# A nanobody against an Actinomycetes cyclase

A phenylalanine in a target loop sits in a site that runs from a helical stretch to a strand. The target is a cyclase from an Actinomycetes bacterium, possibly one domain of it, and the binder is a 120-residue nanobody.

Target sequence: MITLFIRHGVNDFDSFKKGYDDLKPIRDKLGVLKDAMYTEVGNENNITVTHTFATQELVDNFLTSSELQAAVNDLGVIADSFTAVITEQV

Starting binder: QVQLVESGGGLVQPGGSLRLSCAASGFTLRRSFLSWVRQAPGEGFEWVSSITTTGKTGDGDSAKGRFTTSRDDAKNTLYLQMSNLQPEDTGVYYCATAIFAYLRGADDSWGQGTQVTVSS

Co-folded model of the target and the binder:
């Protein structure tokens, strides 16, 4: 099981969450088994999301999807704050 | 320090070819996620291609069928082989450790870019 951790700022939480939720069909098509969204305690504009995949190959498919790349561009992510880490549970 | 240095850009006629290189230092490209991104004058960043940790490549719409991305682990270098270049391919080409290549994220390393100019 591989989990992609993504952290970034947003200008408006409600707009981001709506856009993120609207992309669920794309996430499902690309093999995301579980997703979760978190805010920093005391700062709702600092978002962490997790996407869990069965294999590294599915993560690679997700990250090379031109459909997803285009859709994320419209989510209102504060790019300078963006980080992403591919992890496995220990 | 992590550094990425692009090279191989230049002036080429329409239909021509170029091979861009991205030399990495301060980290190993082996099993790294890497992207090529370009910026045309007056435009935003455009995803060109990526190579994943397993060596799978993904291409943006403008690159499909014309550009090939590869990695030479021994030389710690990423390549972009471009063919059938057209004037709309003109721009600055960057390599980056960006997972979402059009986002210039906090932990991403970007090179200074190399200019590609396609004109007759």
């Amino acid at each position: 099981m591989i989990t992609l951790f993504i952290r970034h700022g947003v200008n408006d939480f409600d707009s981001f969450k709506k856009g993120y939720d609207d992309l669920k069909p794309i996430r499902d098509k690309l093999g995301v088994l579980k997703d979760a969204m978190y805010t920093e305690v005391g700062n709702e504009n600092n978002i962490t999301v997790t996407h869990t995949f069965a294999t590294q190959e599915l993560v690679d498919n997700f990250l090379t999807s031109s459909e997803l790349q285009a859709a994320v561009n419209d989510l209102g992510v504060i790019a300078d704050s963006f980080t992403a880490v591919i992890t496995e549970q220990v | 320090q992590v550094q990425l240095v692009e090279s191989g850009g230049g002036l080429v006629q329409p239909g021509g070819s170029l091979r861009l290189s991205c030399a990495a230092s301060g980290f190993t490209l082996r099993r790294s996620f890497l992207s090529w991104v370009r910026q045309a004058p007056g435009e935003g960043f455009e995803w060109v291609s990526s190579i994943t940790t397993t060596g799978k490549t993904g291409d943006g719409d403008s690159a499909k069928g014309r550009f090939t991305t590869s990695r030479d682990d021994a030389k710690n270098t990423l390549y972009l082989q471009m063919s059938n270049l057209q004037p709309e391919d003109t721009g600055v080409y960057y390599c980056a450790t960006a997972i979402f290549a059009y986002l210039r994220g906090a932990d991403d390393s970007w090179g200074q870019g190399t200019q590609v100019t396609v004109s007759s």

All structures and effects on binding here are computed from a model's assessment of the interface, not measured. Numbering is sequential along each chain rather than by an antibody scheme.

That phenylalanine is target Phe82, which initially meets Phe100 and Leu103 of the binder's CDR3 loop. Binder Phe33, Ile99 and Phe100 gather around target Leu63, while Thr52 and Thr54 in CDR2 hydrogen-bond to target Asp60. Each variant carries replacements in the baseline, the best binder so far.

## Alanine 106 to glutamine, aspartate 107 to histidine

It would seem that these CDR3 replacements leave predicted affinity lower. In the baseline, binder Ala106 shares a backbone hydrogen bond with target Phe82, and binder Asp107 lies against target Thr83. The variant cannot be placed reliably. Larger side chains may disturb that close approach, though either could be responsible.

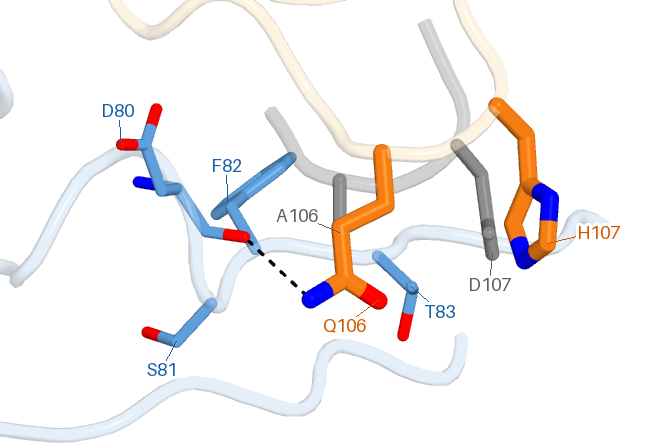
Alanine 106 to glutamine and aspartate 107 to histidine near target Phe82 and Thr83, with old side chains gray, new ones orange and target residues blue. Dashes in these pictures mark polar contacts in a single prediction; the text counts only contacts that most of the models share.

## Glycine 58 to aspartate, phenylalanine 100 to leucine, leucine 103 to methionine, glycine 105 to lysine

Four changes are made, and the computed outcome for binding is a decline. Both binder side chains resting on target Phe82 change shape, and two glycines at the interface margin acquire charges. With no dependable pose for the variant, these effects cannot be separated.

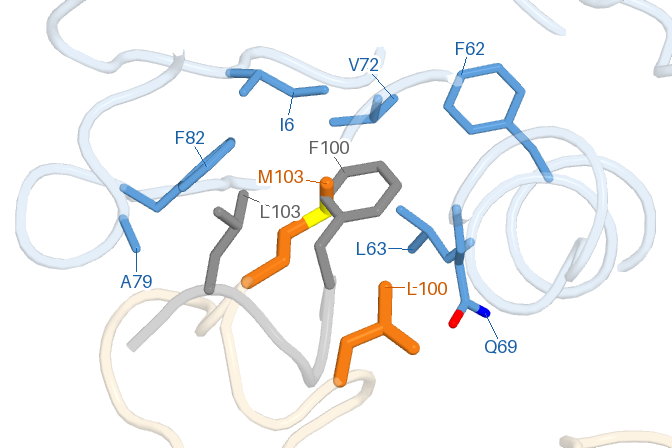
Phenylalanine 100 to leucine and leucine 103 to methionine, with target Leu63, Gln69, Ala79 and Phe82.

## Tyrosine 102 to phenylalanine, leucine 103 to aspartate

Introducing this pair increases predicted affinity, and both enter the baseline. Binder Tyr102 hydrogen-bonds to the backbone of target Gln69 and Asn73; without the hydroxyl, the ring settles against target Val72, Ile78 and Phe82. Binder Asp103 gives up the leucine's hydrophobic contacts, and hydrogen bonds from binder Thr52 and Ala106 also go. The ring's more apolar seat may outweigh those losses, but neither replacement is tested alone.

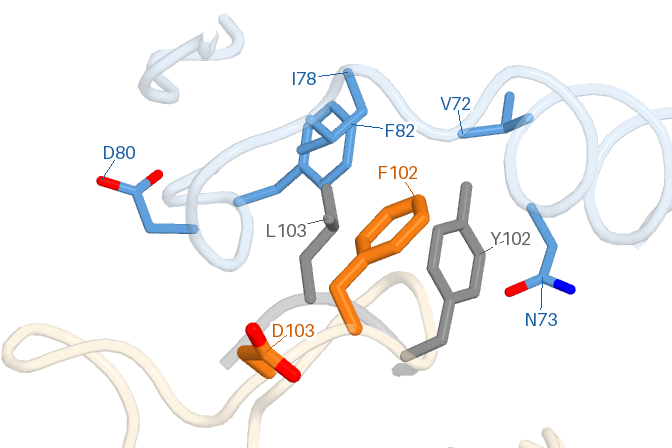
Tyrosine 102 to phenylalanine and leucine 103 to aspartate, the old binder overlaid on the new pose, with target Val72, Ile78 and Phe82.

## Isoleucine 99 to asparagine, phenylalanine 102 to methionine

This variant is modelled as a far looser binder than the baseline. Binder Ile99 normally sits among target Leu63, Phe82 and Ala84, apolar neighbours that would offer an amide little in exchange for its water. The ring at binder position 102 disappears too, and no convincing pose emerges.

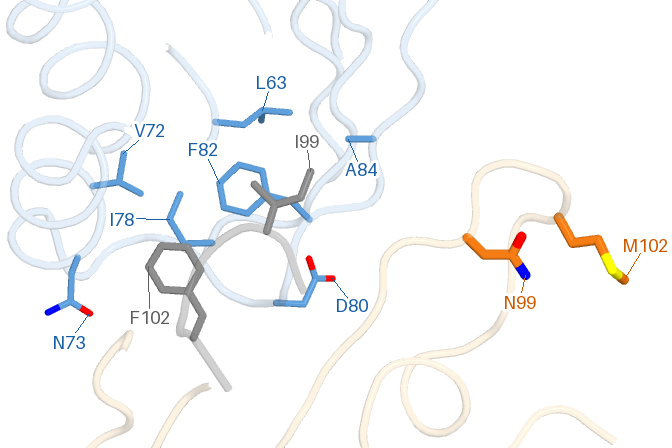
Isoleucine 99 to asparagine and phenylalanine 102 to methionine, overlaid on the earlier pose, with target Leu63, Val72, Phe82 and Ala84.

## Arginine 30 to serine, phenylalanine 102 to histidine

The affinity prediction here is an improvement, and both replacements carry forward. Binder His102 lies along target Ile78, Ala79 and Asp80, hydrogen-bonding to the Ala79 and Ser81 backbone and the Ser81 side chain. A ring with polar nitrogens plausibly suits these partners. Binder position 30 has no lasting contact either way, although an indirect contribution remains possible.

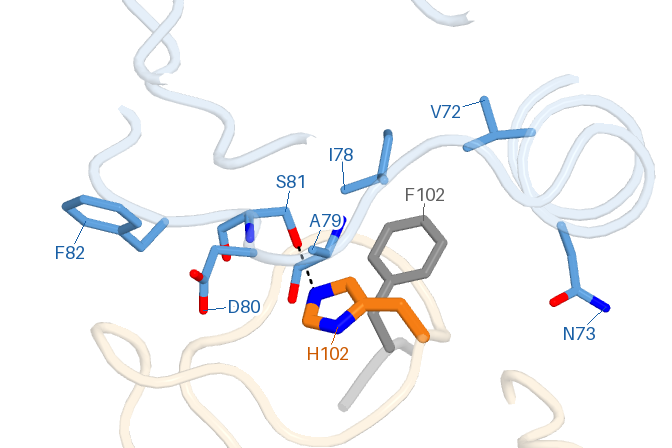
Phenylalanine 102 to histidine, with target Ile78, Ala79, Asp80 and Ser81.

## Serine 30 to arginine, isoleucine 99 to serine, histidine 102 to phenylalanine, aspartate 108 to serine

Together these appear to leave computed affinity much lower. Two simply restore the previous baseline, which directs suspicion toward the new serines. Removing binder Asp108 should ease repulsion from target Asp80, so the likelier cost is losing binder Ile99 against target Ile6, Phe82 and Ala84. The pose is too uncertain to confirm this.

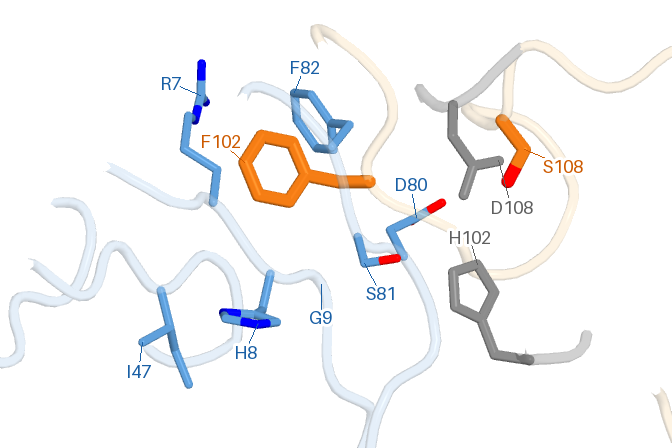
Histidine 102 to phenylalanine and aspartate 108 to serine, overlaid on the earlier pose, with target Asp80, Ser81 and Phe82.

## Isoleucine 99 to methionine, histidine 102 to phenylalanine

Two CDR3 positions change, and predicted binding declines. Binder Met99 keeps target Phe82 and the backbone bond to Gln69, but trades target Ile6 and Ala84 for Leu63. Binder Phe102 finds an apolar patch including target Val72 and Val77. Both positions lose their hydrogen bonds to target Ser81, which the new packing may not repay.

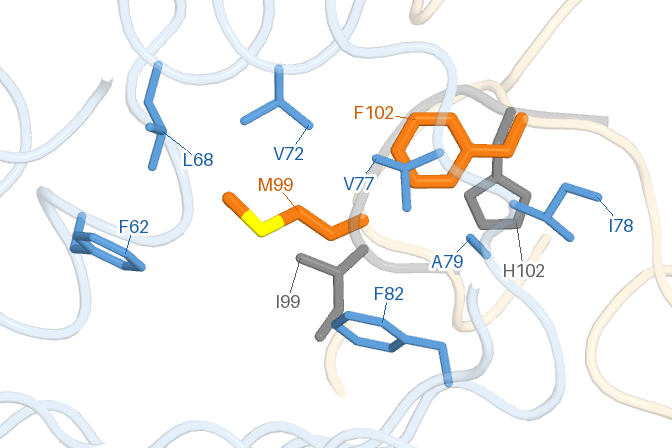
Isoleucine 99 to methionine and histidine 102 to phenylalanine, with target Val72, Val77, Ile78 and Phe82.

## Phenylalanine 33 to glycine, threonine 57 to isoleucine, glycine 58 to proline, glycine 105 to asparagine

Introducing this set sharply decreases expected affinity. Glycine at binder position 33 removes the CDR1 ring covering target Leu63, while proline may strain CDR2 where it grazes target Thr64. Either could matter, as could the other replacements, and the variant finds no trustworthy placement.

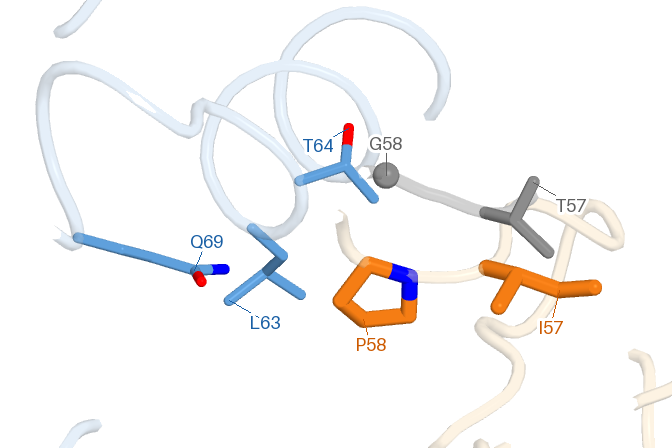
Glycine 58 to proline and threonine 57 to isoleucine, with target Leu63, Thr64 and Gln69.

## Serine 50 to isoleucine, threonine 97 to glutamine, alanine 98 to tryptophan, glycine 105 to valine

The resulting variant is predicted to bind more loosely than the baseline. All four original residues only skim the target. Binder Ile50 now reaches target Leu63 and Thr64, and binder Trp98 meets target Phe82, but in a different pose where the other two have no stable partner. The extra bulk may displace the binder from a better fit.

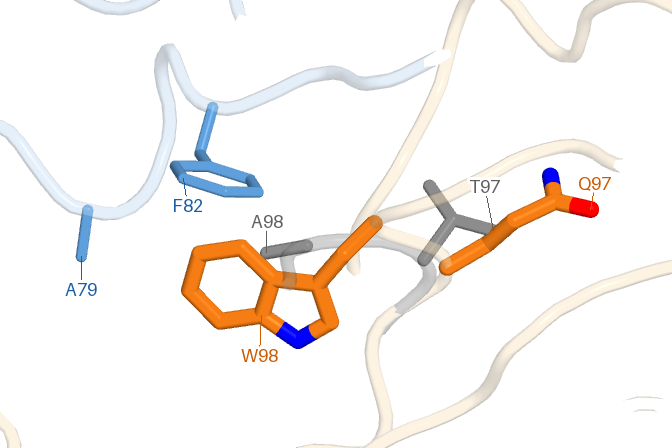
Alanine 98 to tryptophan and threonine 97 to glutamine, the old binder overlaid on the new pose, with target Ala79 and Phe82.

## Phenylalanine 33 to lysine, threonine 97 to valine, alanine 98 to arginine, aspartate 108 to threonine

The computed verdict is a steep decline from the baseline. Binder Lys33 puts a charge where a ring rests on target Leu63, and binder Arg98 adds another beside the hydrophobic part of CDR3. Burying either would be costly, but without a reliable pose that remains an inference.

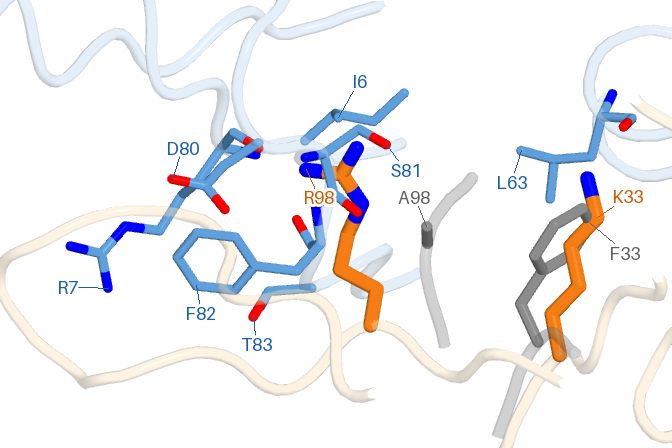
Phenylalanine 33 to lysine and alanine 98 to arginine, overlaid on the earlier pose, with target Leu63, Ser81 and Phe82.

## Threonine 53 to serine, isoleucine 99 to methionine

It would seem that this pair lowers modelled affinity. Binder Ser53 only brushes target Ile86. Binder Met99 again contacts target Leu63 and Phe82 at the expense of Ile6 and Ala84, and binder His102 loses target Ile78 and Asp80. New contacts from binder Ala98 and Asp107 apparently fail to compensate.

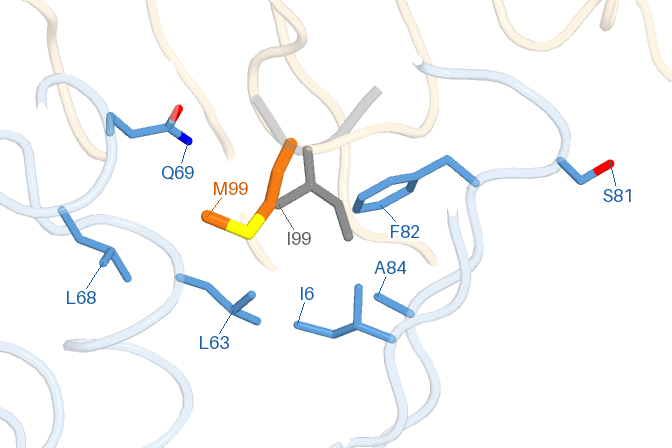
Isoleucine 99 to methionine, with target Ile6, Leu63, Phe82 and Ala84.

## Phenylalanine 33 to leucine, isoleucine 99 to methionine, alanine 106 to proline, aspartate 108 to serine

These changes are made together, and predicted binding improves, so all four join the baseline. In a shifted pose, binder Met99 reaches target Leu4, Leu63, Ala84 and Ile86. Binder Leu33 retains target Leu63, binder Pro106 rests on target Thr83, and binder Ser108 removes the like charge near target Asp80. Binder Thr52 also regains its bond to target Asp60.

Methionine 99 features in two earlier declines, so its value probably depends on its neighbours. A smaller residue at 33 or a stiffer CDR3 might let it reach the target's strands.

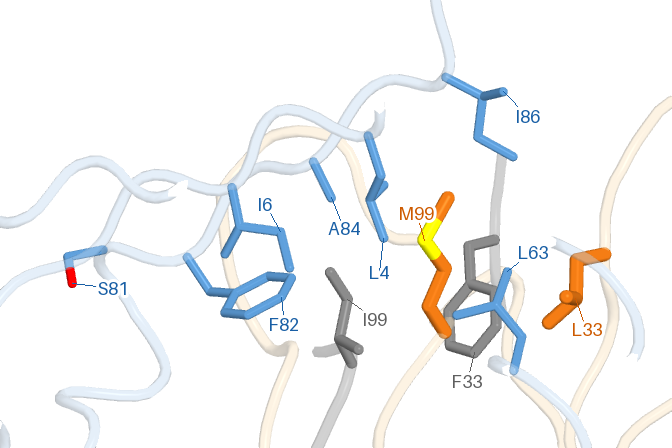
Isoleucine 99 to methionine and phenylalanine 33 to leucine, with target Leu4, Leu63, Ala84 and Ile86.

## Aspartate 103 to proline, proline 106 to alanine

Moving the proline in this way greatly decreases predicted affinity. Binder position 103, which by now leans on target Phe82, loses that contact, and position 106 releases target Thr83. The pose shifts, breaking framework contacts with target Thr64, Ser66 and Asn73. Losses so widespread suggest that the shape of CDR3 helps orient the whole nanobody.

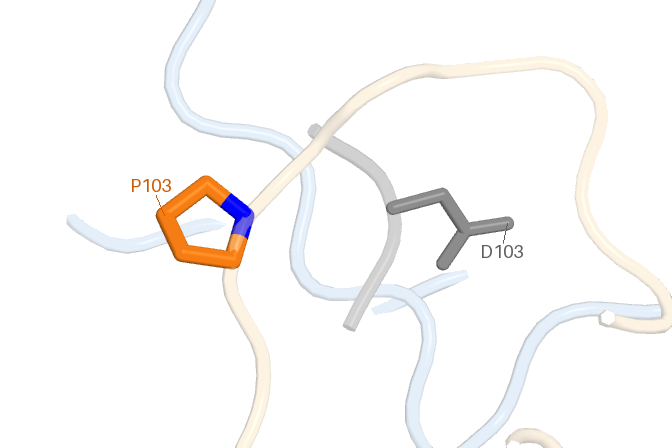
Aspartate 103 to proline, the old binder overlaid on the new pose, with no target residue near enough to draw.

## Lysine 56 to glutamate, alanine 101 to threonine

This variant is expected to bind far more loosely than the baseline. Binder Lys56 lies against target Asp60 and hydrogen-bonds to target Asn61, so glutamate would bring two negative charges together. Repulsion is the natural reading, but the pose is unresolved, and binder Thr101 could also crowd target Gln69 and Asn73.

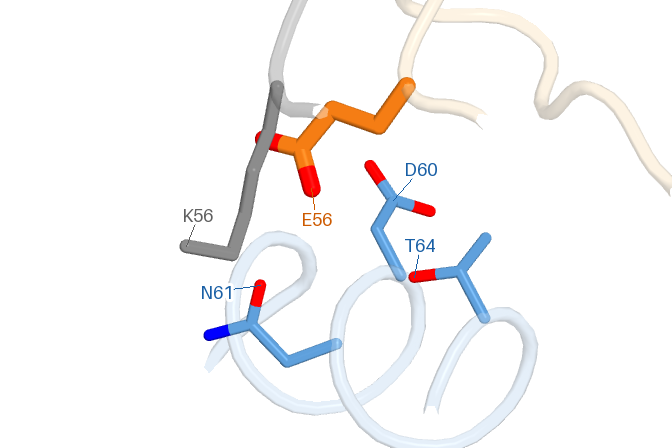
Lysine 56 to glutamate, with target Asp60, Asn61 and Thr64.

## Lysine 56 to arginine, aspartate 107 to serine

The affinity prediction for this pair is a decline. Binder Arg56 keeps the hydrogen bond to target Asn61 but leaves Asp60, hinting that positive charge alone is insufficient and lysine's shape matters. The picture is mixed, since binder Ser107 closes on target Thr83 and binder Phe45 loses its backbone bond to target Asn73.

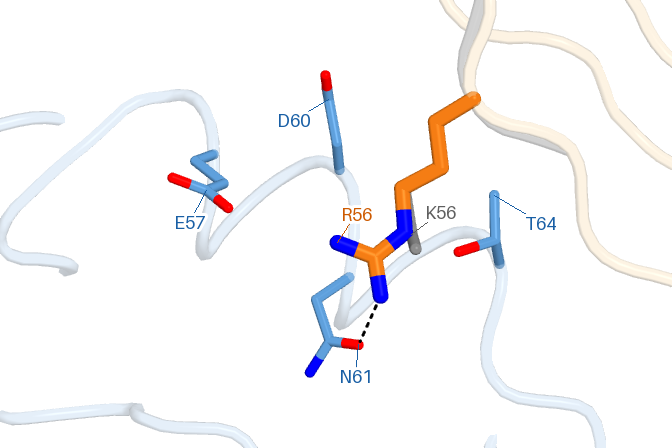
Lysine 56 to arginine, with target Glu57, Asp60, Asn61 and Thr64.

## Threonine 52 to isoleucine, methionine 99 to histidine

These replacements appear to leave computed affinity far lower. Binder Ile52 still touches target Asp60 but has no hydroxyl to offer it. Binder His99 bonds to the backbone of target Leu63 while abandoning Leu4, Ala84 and Ile86, and binder Leu33 loses its contact as the pose shifts. Both replacements plausibly mismatch their surroundings, one apolar beside a charge, the other polar at a hydrophobic patch.

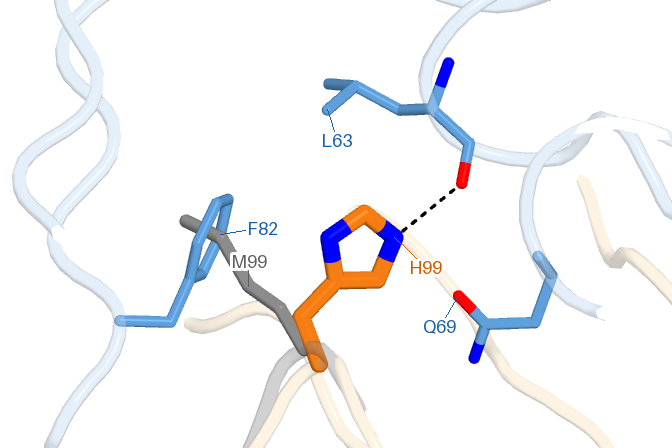
Methionine 99 to histidine, the old binder overlaid on the new pose, with target Leu63, Gln69 and Phe82.

## Leucine 34 to methionine, histidine 102 to phenylalanine

With these two changes, modelled binding improves, and both are kept. Binder Phe102 touches the same target residues as the histidine: Val72, Val77 and Phe82. In this baseline the histidine no longer makes its earlier hydrogen bonds, so an apolar ring may now suit better. Binder Met34 has no persistent contact but could act indirectly. The contacts alone do not explain the gain, since several are lost, including the bond from binder Lys56 to target Asn61.

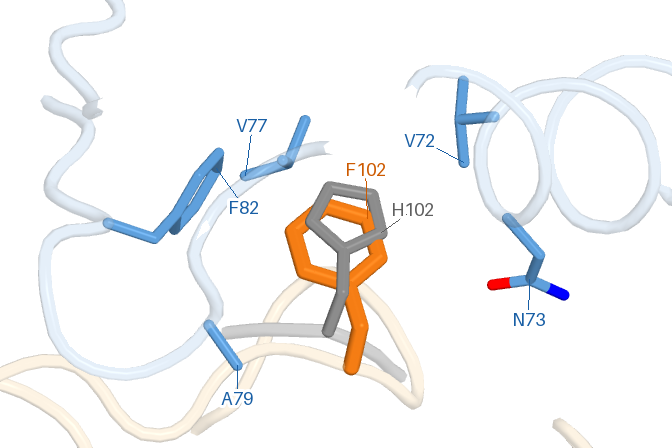
Histidine 102 to phenylalanine, with target Val72, Val77 and Phe82.

## What this target wants from a binder

That last variant is the best overall, with a confidently modelled interface and far better predicted binding than the start. It carries Ser30, Leu33, Met34, Met99, Phe102, Asp103, Pro106 and Ser108.

Final binder: QVQLVESGGGLVQPGGSLRLSCAASGFTLSRSLMSWVRQAPGEGFEWVSSITTTGKTGDGDSAKGRFTTSRDDAKNTLYLQMSNLQPEDTGVYYCATAMFAFDRGPDSSWGQGTQVTVSS

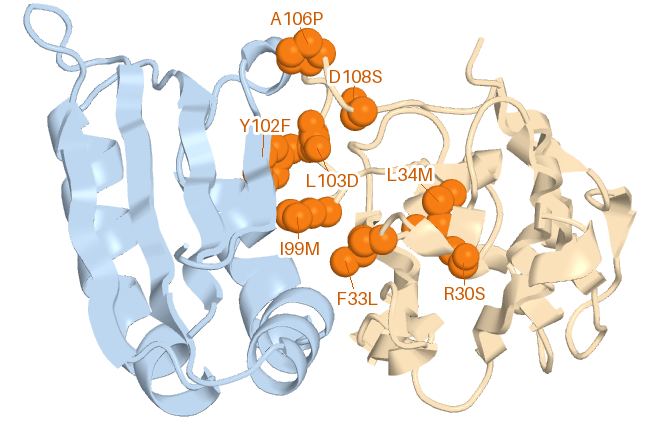
The whole final complex, target pale blue and binder pale orange, with side chains that differ from the start as orange spheres.

The predictions favor a hydrophobic centre. Binder Leu33 and Met99 share target Leu63, with the methionine extending to target Leu4, Ala84 and Ile86, while binder Phe100 and Phe102 cover target Val72 and Phe82. The choice of isoleucine or methionine at 99, and histidine or phenylalanine at 102, seems to depend on the pose.

Around that centre, they favor hydroxyls at binder positions 52 and 54 and lysine at 56, all facing target Asp60. Framework Trp47 lies across target Thr64, Ser66 and Gln69. The binder backbone at 104 and 105 hydrogen-bonds to target Ala79, and binder Pro106 meets target Thr83.

They disfavor variants with polar residues at binder position 99, glycine or lysine at 33, isoleucine at 52, glutamate at 56, bulk at 98 or proline at 103. Because every variant combines replacements, each single-position preference remains an inference.